The target was a substrate-binding domain-containing protein from an unclassified Variovorax.

Target sequence: MTTTIRGISSMASRTLLADLVEAFSKRSGVPVSFVSVGGVDAARRIDEGERFDLAVLDSKAIDKLIANGKLDGSGKADLFRSDVGVAVRVGAGQPNIATAEALRSAVLGADRIGYSTGPSGVELMALFEHWGIAAEVKGRLVQASPGVPVGTLLVSGAATLGFQQMSEMIGIQGIQLIGPMPPEARITTVFSAAPLAGGQQPAAVGDLIRFLASADATDAKRRHGMAAV

Starting nanobody, numbered sequentially: QVQLQESGGGLVQPGGSLRLSCAASGTDYIIYFMGWYRQAPGKERELVASIFGDDPLAYAESVEGRFTISRDNVKNTLYLQMNSLKPEDTAMYYCRDFFEESWGQGTQVTVSS

The predicted pose of the binder on its target:
């Protein structure tokens, strides 16, 4: 009898994991089921002792759960990444974002800077602090509500320069996604898998994690707006 | 590391057409999230068109209705069909995989009589 592998993940990876799990189950004959919730909620449920066979979350959340003894660090693997991009409304002039210095100048010159909640928004604010411009731009920041794409702020004119995971901006009509942030200022969320500590199916979970990290998974990651690591 | 090679540029008269190609090699994946950019002498590089899968995402206002971005996933190649070319379309044209940091060498388009 084949026991189902039960995973928990953030919402960001839900549809990608559904595709990859289906491919894995076809090859291996091992059924896999994921519960996908907000990343903070997923981490909390694991930390409070809810049992799963593995977790797929942003790498920092995985590391914290490993440090707390909840996940098995020896089984951790990085799976895919989601990069933040820079966008404007169609018809607006395109700022230079080729270098960190150019992007910093573009931010200083922007009337209203749209950004999202969550880890990418936190990292963007930390970047502005690092650049020494956070106080100057504070009054121009427009944070999208949870679940509201930053691209909709650009279309409406509520923001004039927008930052969000590129995968979240693809479906928005009326914006120009200029490209990812420059290398020196790149904001990337890495998603990792790790088994729960003391799991009952270490070999099967290991096989699943290896598949999720494998070259065979690269095209699916890209179809979902993510890249392999 | 993906390697992108642009081709298909050249000298063309105003009103003419060109089709640019961007061949992807050195990778085990199919290009998916791509853009065409251009840089005219003395100007900043600008996004001209972008595509996700087979769905065009955006065109610069200056080229909308004249340029068409597309890809062929069998050949792993990105295209830019440029019609009704104008002197202001003169530029070096580059393709980019939005997941990657590197640029190709570009292909020159020159529109003049």
């Amino acid at each position: 009898m084949t026991t189902t592998i039960r995973g928990i993940s953030s919402m960001a990876s839900r549809t990608l994991l559904a595709d990859l799990v289906e491919a894995f189950s076809k090859r291996s004959g091992v059924p896999v089921s994921f519960v996908s919730v907000g990343g903070v909620d997923a981490a909390r449920r694991i930390d409070e002792g809810e049992r799963f066979d593995l977790a797929v979350l942003d790498s920092k959340a995985i590391d914290k759960l490993i440090a707390n003894g909840k996940l098995d660090g020896s089984g951790k693997a990085d799976l895919f990444r989601s990069d933040v991009g820079v966008a404007v409304r169609v018809g607006a002039g395109q700022p230079n974002i080729a270098t960190a210095e150019a992007l910093r100048s573009a931010v200083l010159g922007a009337d209203r800077i749209g950004y999202s909640t969550g880890p990418s928004g936190v990292e963007l604010m930390a970047l502005f602090e690092h650049w020494g411009i956070a106080a100057e731009v504070k009054g121009r920041l427009v944070q999208a509500s949870p679940g509201v794409p930053v691209g909709t702020l650009l279309v409406s004119g509520a923001a004039t320069l927008g930052f969000q995971q590129m995968s979240e901006m693809i479906g928005i009509q009326g914006i120009q996604l200029i490209g990812p942030m420059p290398p020196e200022a790149r904001i990337t969320t890495v998603f990792s898998a790790a088994p729960l500590a003391g799991g009952q199916q270490p070999a099967a979970v290991g096989d699943l994690i290896r598949f999720l990290a494998s070259a065979d998974a690269t095209d699916a990651k890209r179809r979902h707006g993510m890249a392999a690591v | 590391q993906v390697q992108l090679q642009e081709s298909g540029g050249g000298l063309v008269q105003p009103g003419g057409s060109l089709r640019l190609s961007c061949a992807a090699s050195g990778t085990d994946y199919i290009i998916y999230f791509m853009g065409w950019y251009r840089q005219a002498p003395g100007k900043e590089r600008e996004l001209v068109a972008s595509i996700f899968g087979d769905d065009p995402l955006a065109y610069a206002e200056s080229v909308e209705g004249r340029f068409t971005i597309s890809r062929d996933n069998v050949k792993n190649t990105l295209y830019l069909q440029m019609n009704s070319l104008k002197p202001e379309d003169t530029a070096m044209y580059y393709c980019r995989d939005f997941f990657e940091e590197s640029w190709g060498q570009g292909t020159q388009v020159t529109v003049s009589s």

All structures and binding outcomes described here were computed predictions, not measurements.

With Y29L in place, the binder was predicted to roughly match the starting design. In CDR1, Y29 had rested against the target's T218 and R222, while leucine reached only R222. The binder's D97 also lost its salt bridge to R222, at no evident net cost. The substitution was not kept.

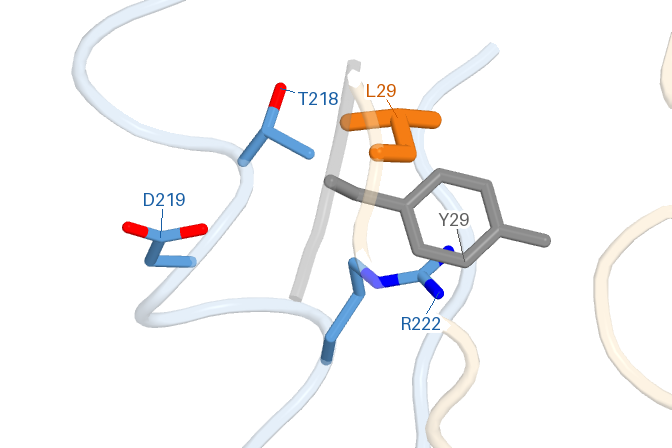
Y29L beside target T218, D219 and R222, with the old side chain gray, the new one orange and target residues blue. Here and below, any dashes link polar atoms that lie close in one sampled model; some don't hold up in repeat predictions, and the text doesn't count them.

The F52Y variant looked like a worse binder than the starting design in the prediction. In CDR2, F52 had lain against target I170, R223 and G225. Tyrosine stayed on I170 and hydrogen-bonded to the backbone of R223 and G225, but the binder's framework residues Y37 and L47 lost their hydrogen bonds to target I178 and Q94. Making room for the hydroxyl may have shifted the binder, and F52 was retained.

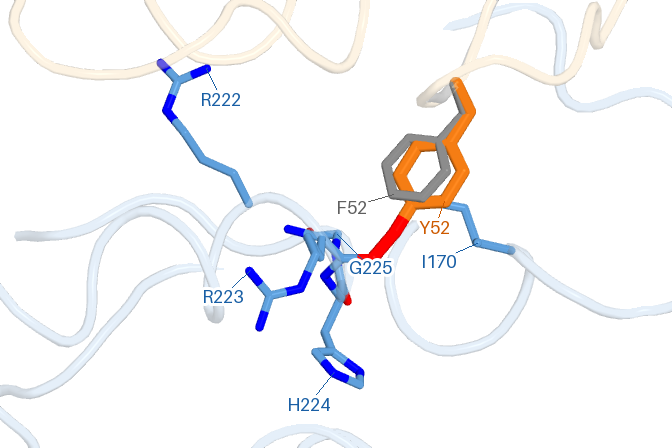
F52Y near target I170, R223 and G225, with the old binder laid onto the new pose.

Introducing Y32H/F33Y/F98I gave looser predicted binding than the starting design. H32 preserved the contacts with target R222 and R223. However, Y33 in CDR1 held target M166 without I170 or L177, and I98 in CDR3 left M166, L177 and G179 for P180. Poorer coverage of this hydrophobic patch was a plausible cause, though no single substitution could be blamed. The set was dropped.

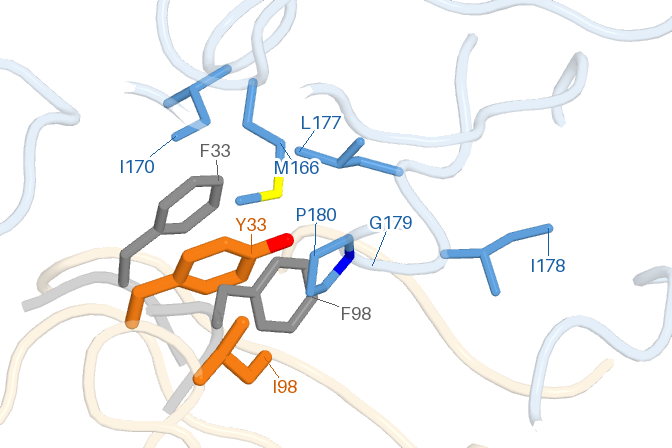
F33Y and F98I among target M166, I170, L177, G179 and P180.

With Y32D in place, the target was predicted to be engaged less well than by the starting design. The CDR1 tyrosine had leaned on target R222 and R223, whereas aspartate only grazed R222, and framework contacts rearranged. A broad ring apparently suited these arginines better than a short, oppositely charged side chain, so Y32 stayed.

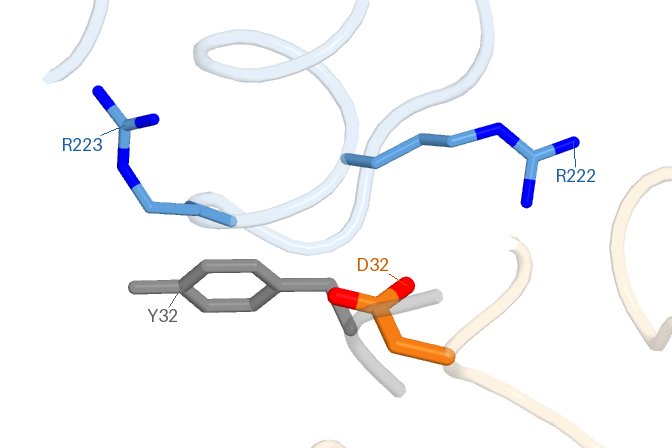
Y32D beside target R222 and R223.

With E101D in place, the modelled binder appeared to outbind the starting design. This CDR3 residue kept its salt bridge to target R186, while its packing moved from P183 and R186 to P180. The shorter side chain may have held the same charge pair in a more comfortable geometry. This variant became the best design so far.

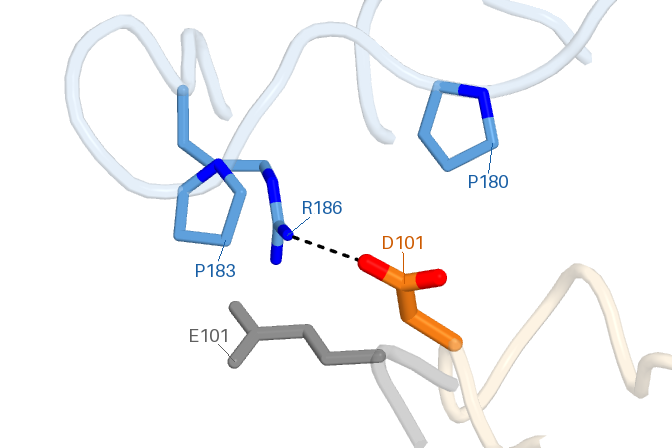
E101D with target P180, P183 and R186.

The F52H variant, built on E101D, looked like a better binder in the prediction. Histidine retained the packing against target I170, R223 and G225 and added a hydrogen bond to the backbone of R222. Elsewhere, the binder's F98 gained target P180, its E100 switched salt bridges from R222 to R81, and its Y29 left R222. A compact polar ring seemed able to bond to the backbone without tyrosine's bulk. F52H was carried forward.

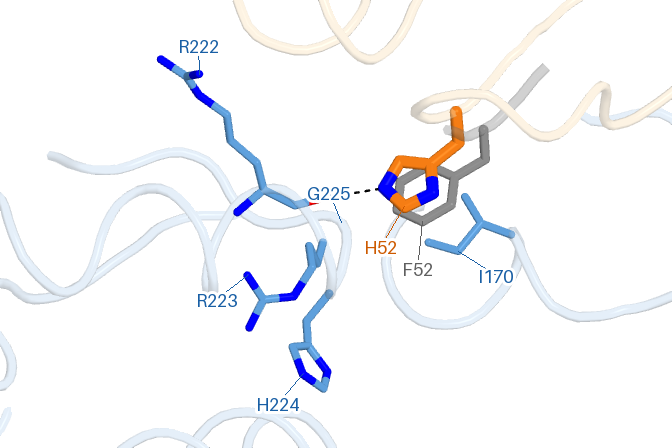
F52H with target I170, R222, R223 and G225.

Adding Y29F/F33L/F99L brought tighter predicted binding than the best design so far. F29 settled onto target T218 and R222, where tyrosine no longer made stable contact, and the neighboring binder residue I30 gained a backbone hydrogen bond to target D219. L33 still covered target M166, I170 and L177. In CDR3, L99 gave up target A227 but kept R222, G225, M226 and its backbone hydrogen bond to R81. This step alone could not apportion the gain, and all three substitutions were kept.

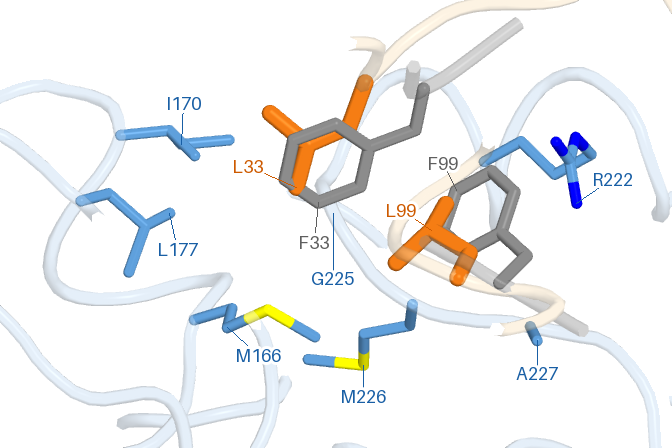
F99L and F33L among target M166, I170, L177, R222, M226 and A227.

With H52Y in place, predicted engagement of the target was worse than with the best design so far. Tyrosine, like histidine, touched target I170 and R223 and hydrogen-bonded to the R223 backbone. Only the packing of the binder's I30 against target D219 was lost, so the contacts explained little. H52 stayed.

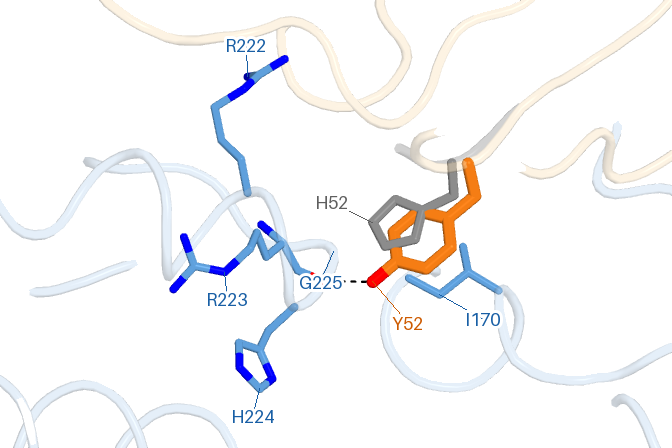
H52Y near target I170, R222, R223 and G225.

With F98L/L99M/D101T in place, the binder was predicted to underperform the best design so far. M99 reproduced leucine's contacts, but L98 lost target M166 and I178, and neutral T101 lost both P180 and the salt bridge to R186. Either the reduced hydrophobic cover or the missing charge could have mattered. None of the substitutions was kept.

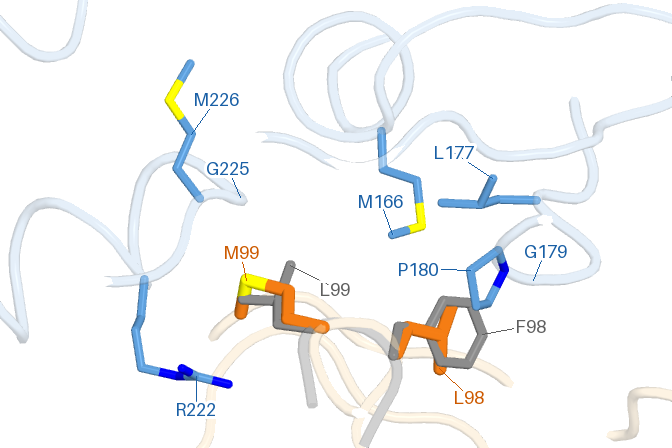
L99M and F98L among target M166, L177, P180, R222 and M226.

The D97Y variant looked like a far worse binder than the best design so far in the prediction. In CDR3, D97 had formed a salt bridge with target R222, which tyrosine could not supply. The variant could not be placed reliably, so its contacts were unknown and the role of the lost charge remained an inference. D97 was retained.

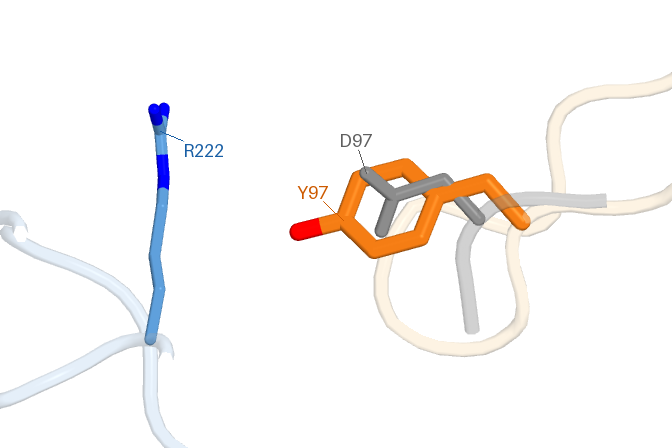
D97Y with target R222.

Introducing F29W left predicted binding about level with the best design so far. Tryptophan lay against target T218 and R222 as phenylalanine had, while the binder's I30 and L33 lost packing against target D219 and L177, respectively. The larger ring seemed to offer no net benefit and was not adopted.

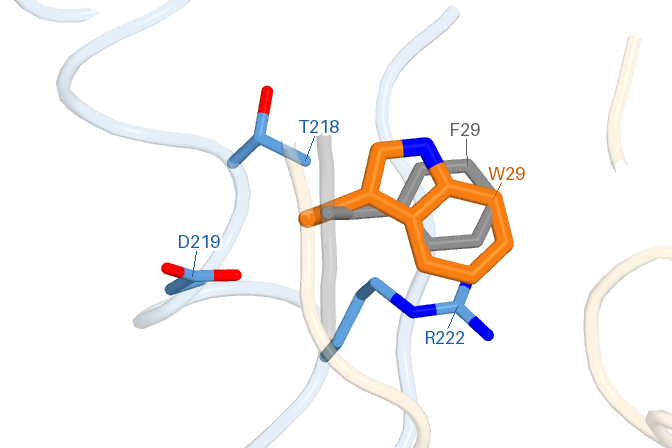
F29W beside target T218, D219 and R222.

With F29G/L57R/D97Y in place, the target was predicted to be engaged less well than by the best design so far. G29 and Y97 only brushed target R222, forfeiting ring packing and a salt bridge. In CDR2, R57 exchanged leucine's packing against target I170 for hydrogen bonds to the backbone of I170 and I172. The decline was milder than with D97Y alone, suggesting some compensation from the accompanying substitutions, but the set was discarded.

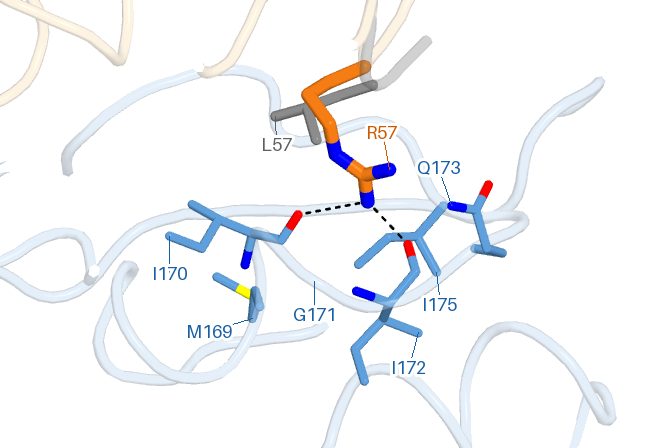
L57R near target I170, G171 and I172.

With the reversion L99F in place, the modelled binder appeared to underperform the best design so far. Phenylalanine added contacts with target M166 and A227, yet the binder's I30 lost its hydrogen bond to target R222, and its L33 and H52 lost packing against L177 and R223. The ring may have unsettled the surrounding loops. This step isolated an advantage for L99, which stayed.

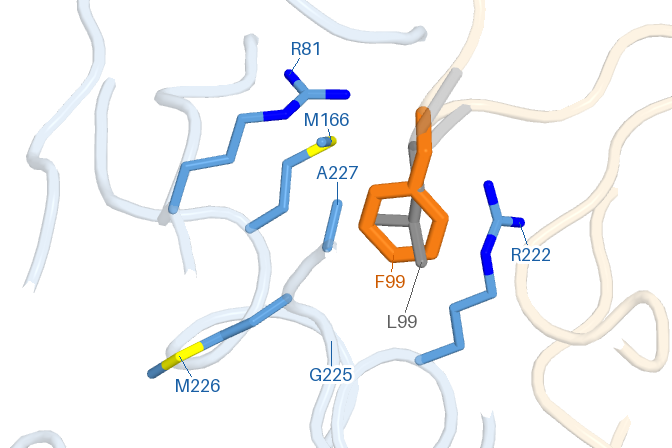
L99F among target R81, M166, R222, M226 and A227.

The H52N/F98M/E100M variant looked like neither a better nor a worse binder than the best design so far in the prediction. N52 kept the hydrogen bond to the backbone of target R223 but lost histidine's packing. M98 only skimmed the hydrophobic patch, and M100 gave up the salt bridges to target R81 and R222. The contacts did not explain why these losses were tolerated. The set was not carried forward.

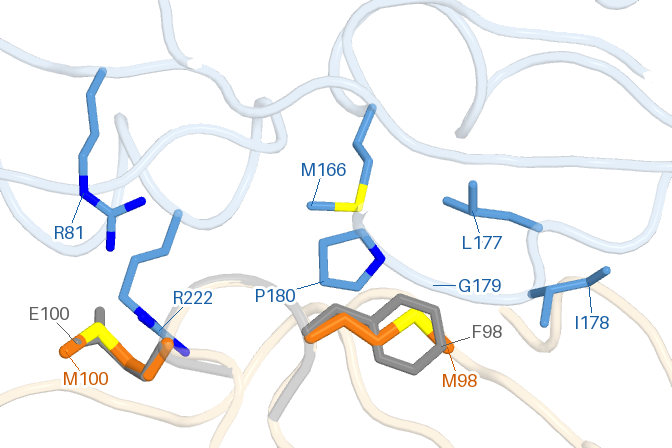
F98M and E100M with target R81, M166, L177, P180 and R222.

Introducing F29L/F98T/L99V gave far looser predicted binding than the best design so far. L29 made no lasting contact, the small, polar T98 scarcely reached the hydrophobic patch, and V99 kept target G225 and M226 but lost R222 and the hydrogen bond to R81. Shrinking these side chains together probably removed too much packing, and they were rejected.

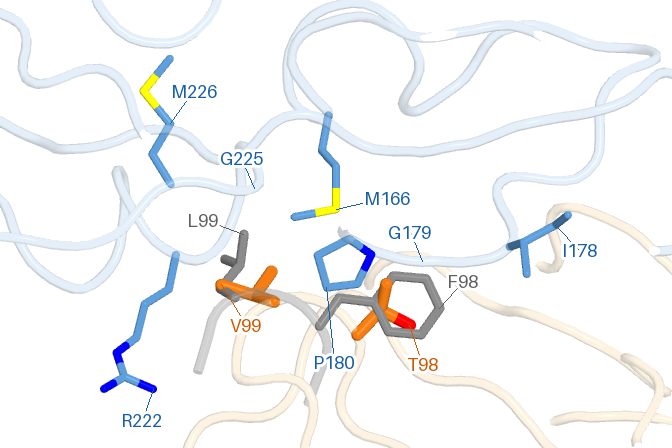
L99V and F98T among target M166, G179, P180, R222, G225 and M226.

The best design overall carried Y29F/F33L/F52H/F99L/E101D. It was predicted to bind far better than the starting design, with a confidently modelled interface.

Final sequence: QVQLQESGGGLVQPGGSLRLSCAASGTDFIIYLMGWYRQAPGKERELVASIHGDDPLAYAESVEGRFTISRDNVKNTLYLQMNSLKPEDTAMYYCRDFLEDSWGQGTQVTVSS

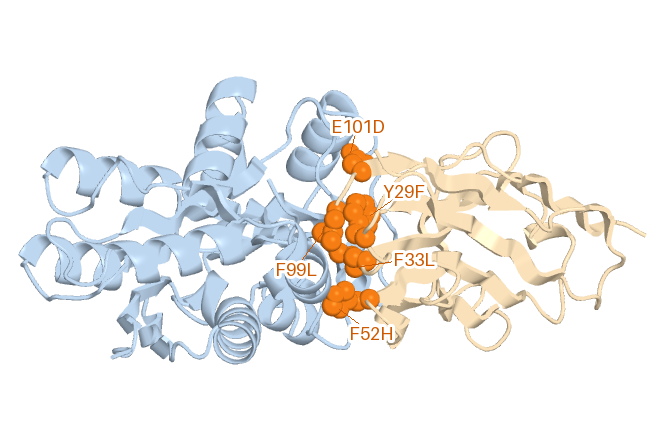
The whole final complex, with the target pale blue, the binder pale orange and side chains that differ from the start as orange spheres.

The predictions favored hydrophobic cover of the target's M166, I170 and L177 to P180, supplied by binder L33, L57 and F98. They also favored short acidic side chains at binder positions 97 and 101, paired with target R222 and R186, and a ring at 32 against R222 and R223. Moderate size did best at 52, as a hydrogen-bonding histidine, and at 99, as leucine, while position 29 accepted several hydrophobic residues. The predictions disfavored tyrosine at 52 or 97, aspartate at 32, phenylalanine at 99, and shrinking 29, 98 and 99 together.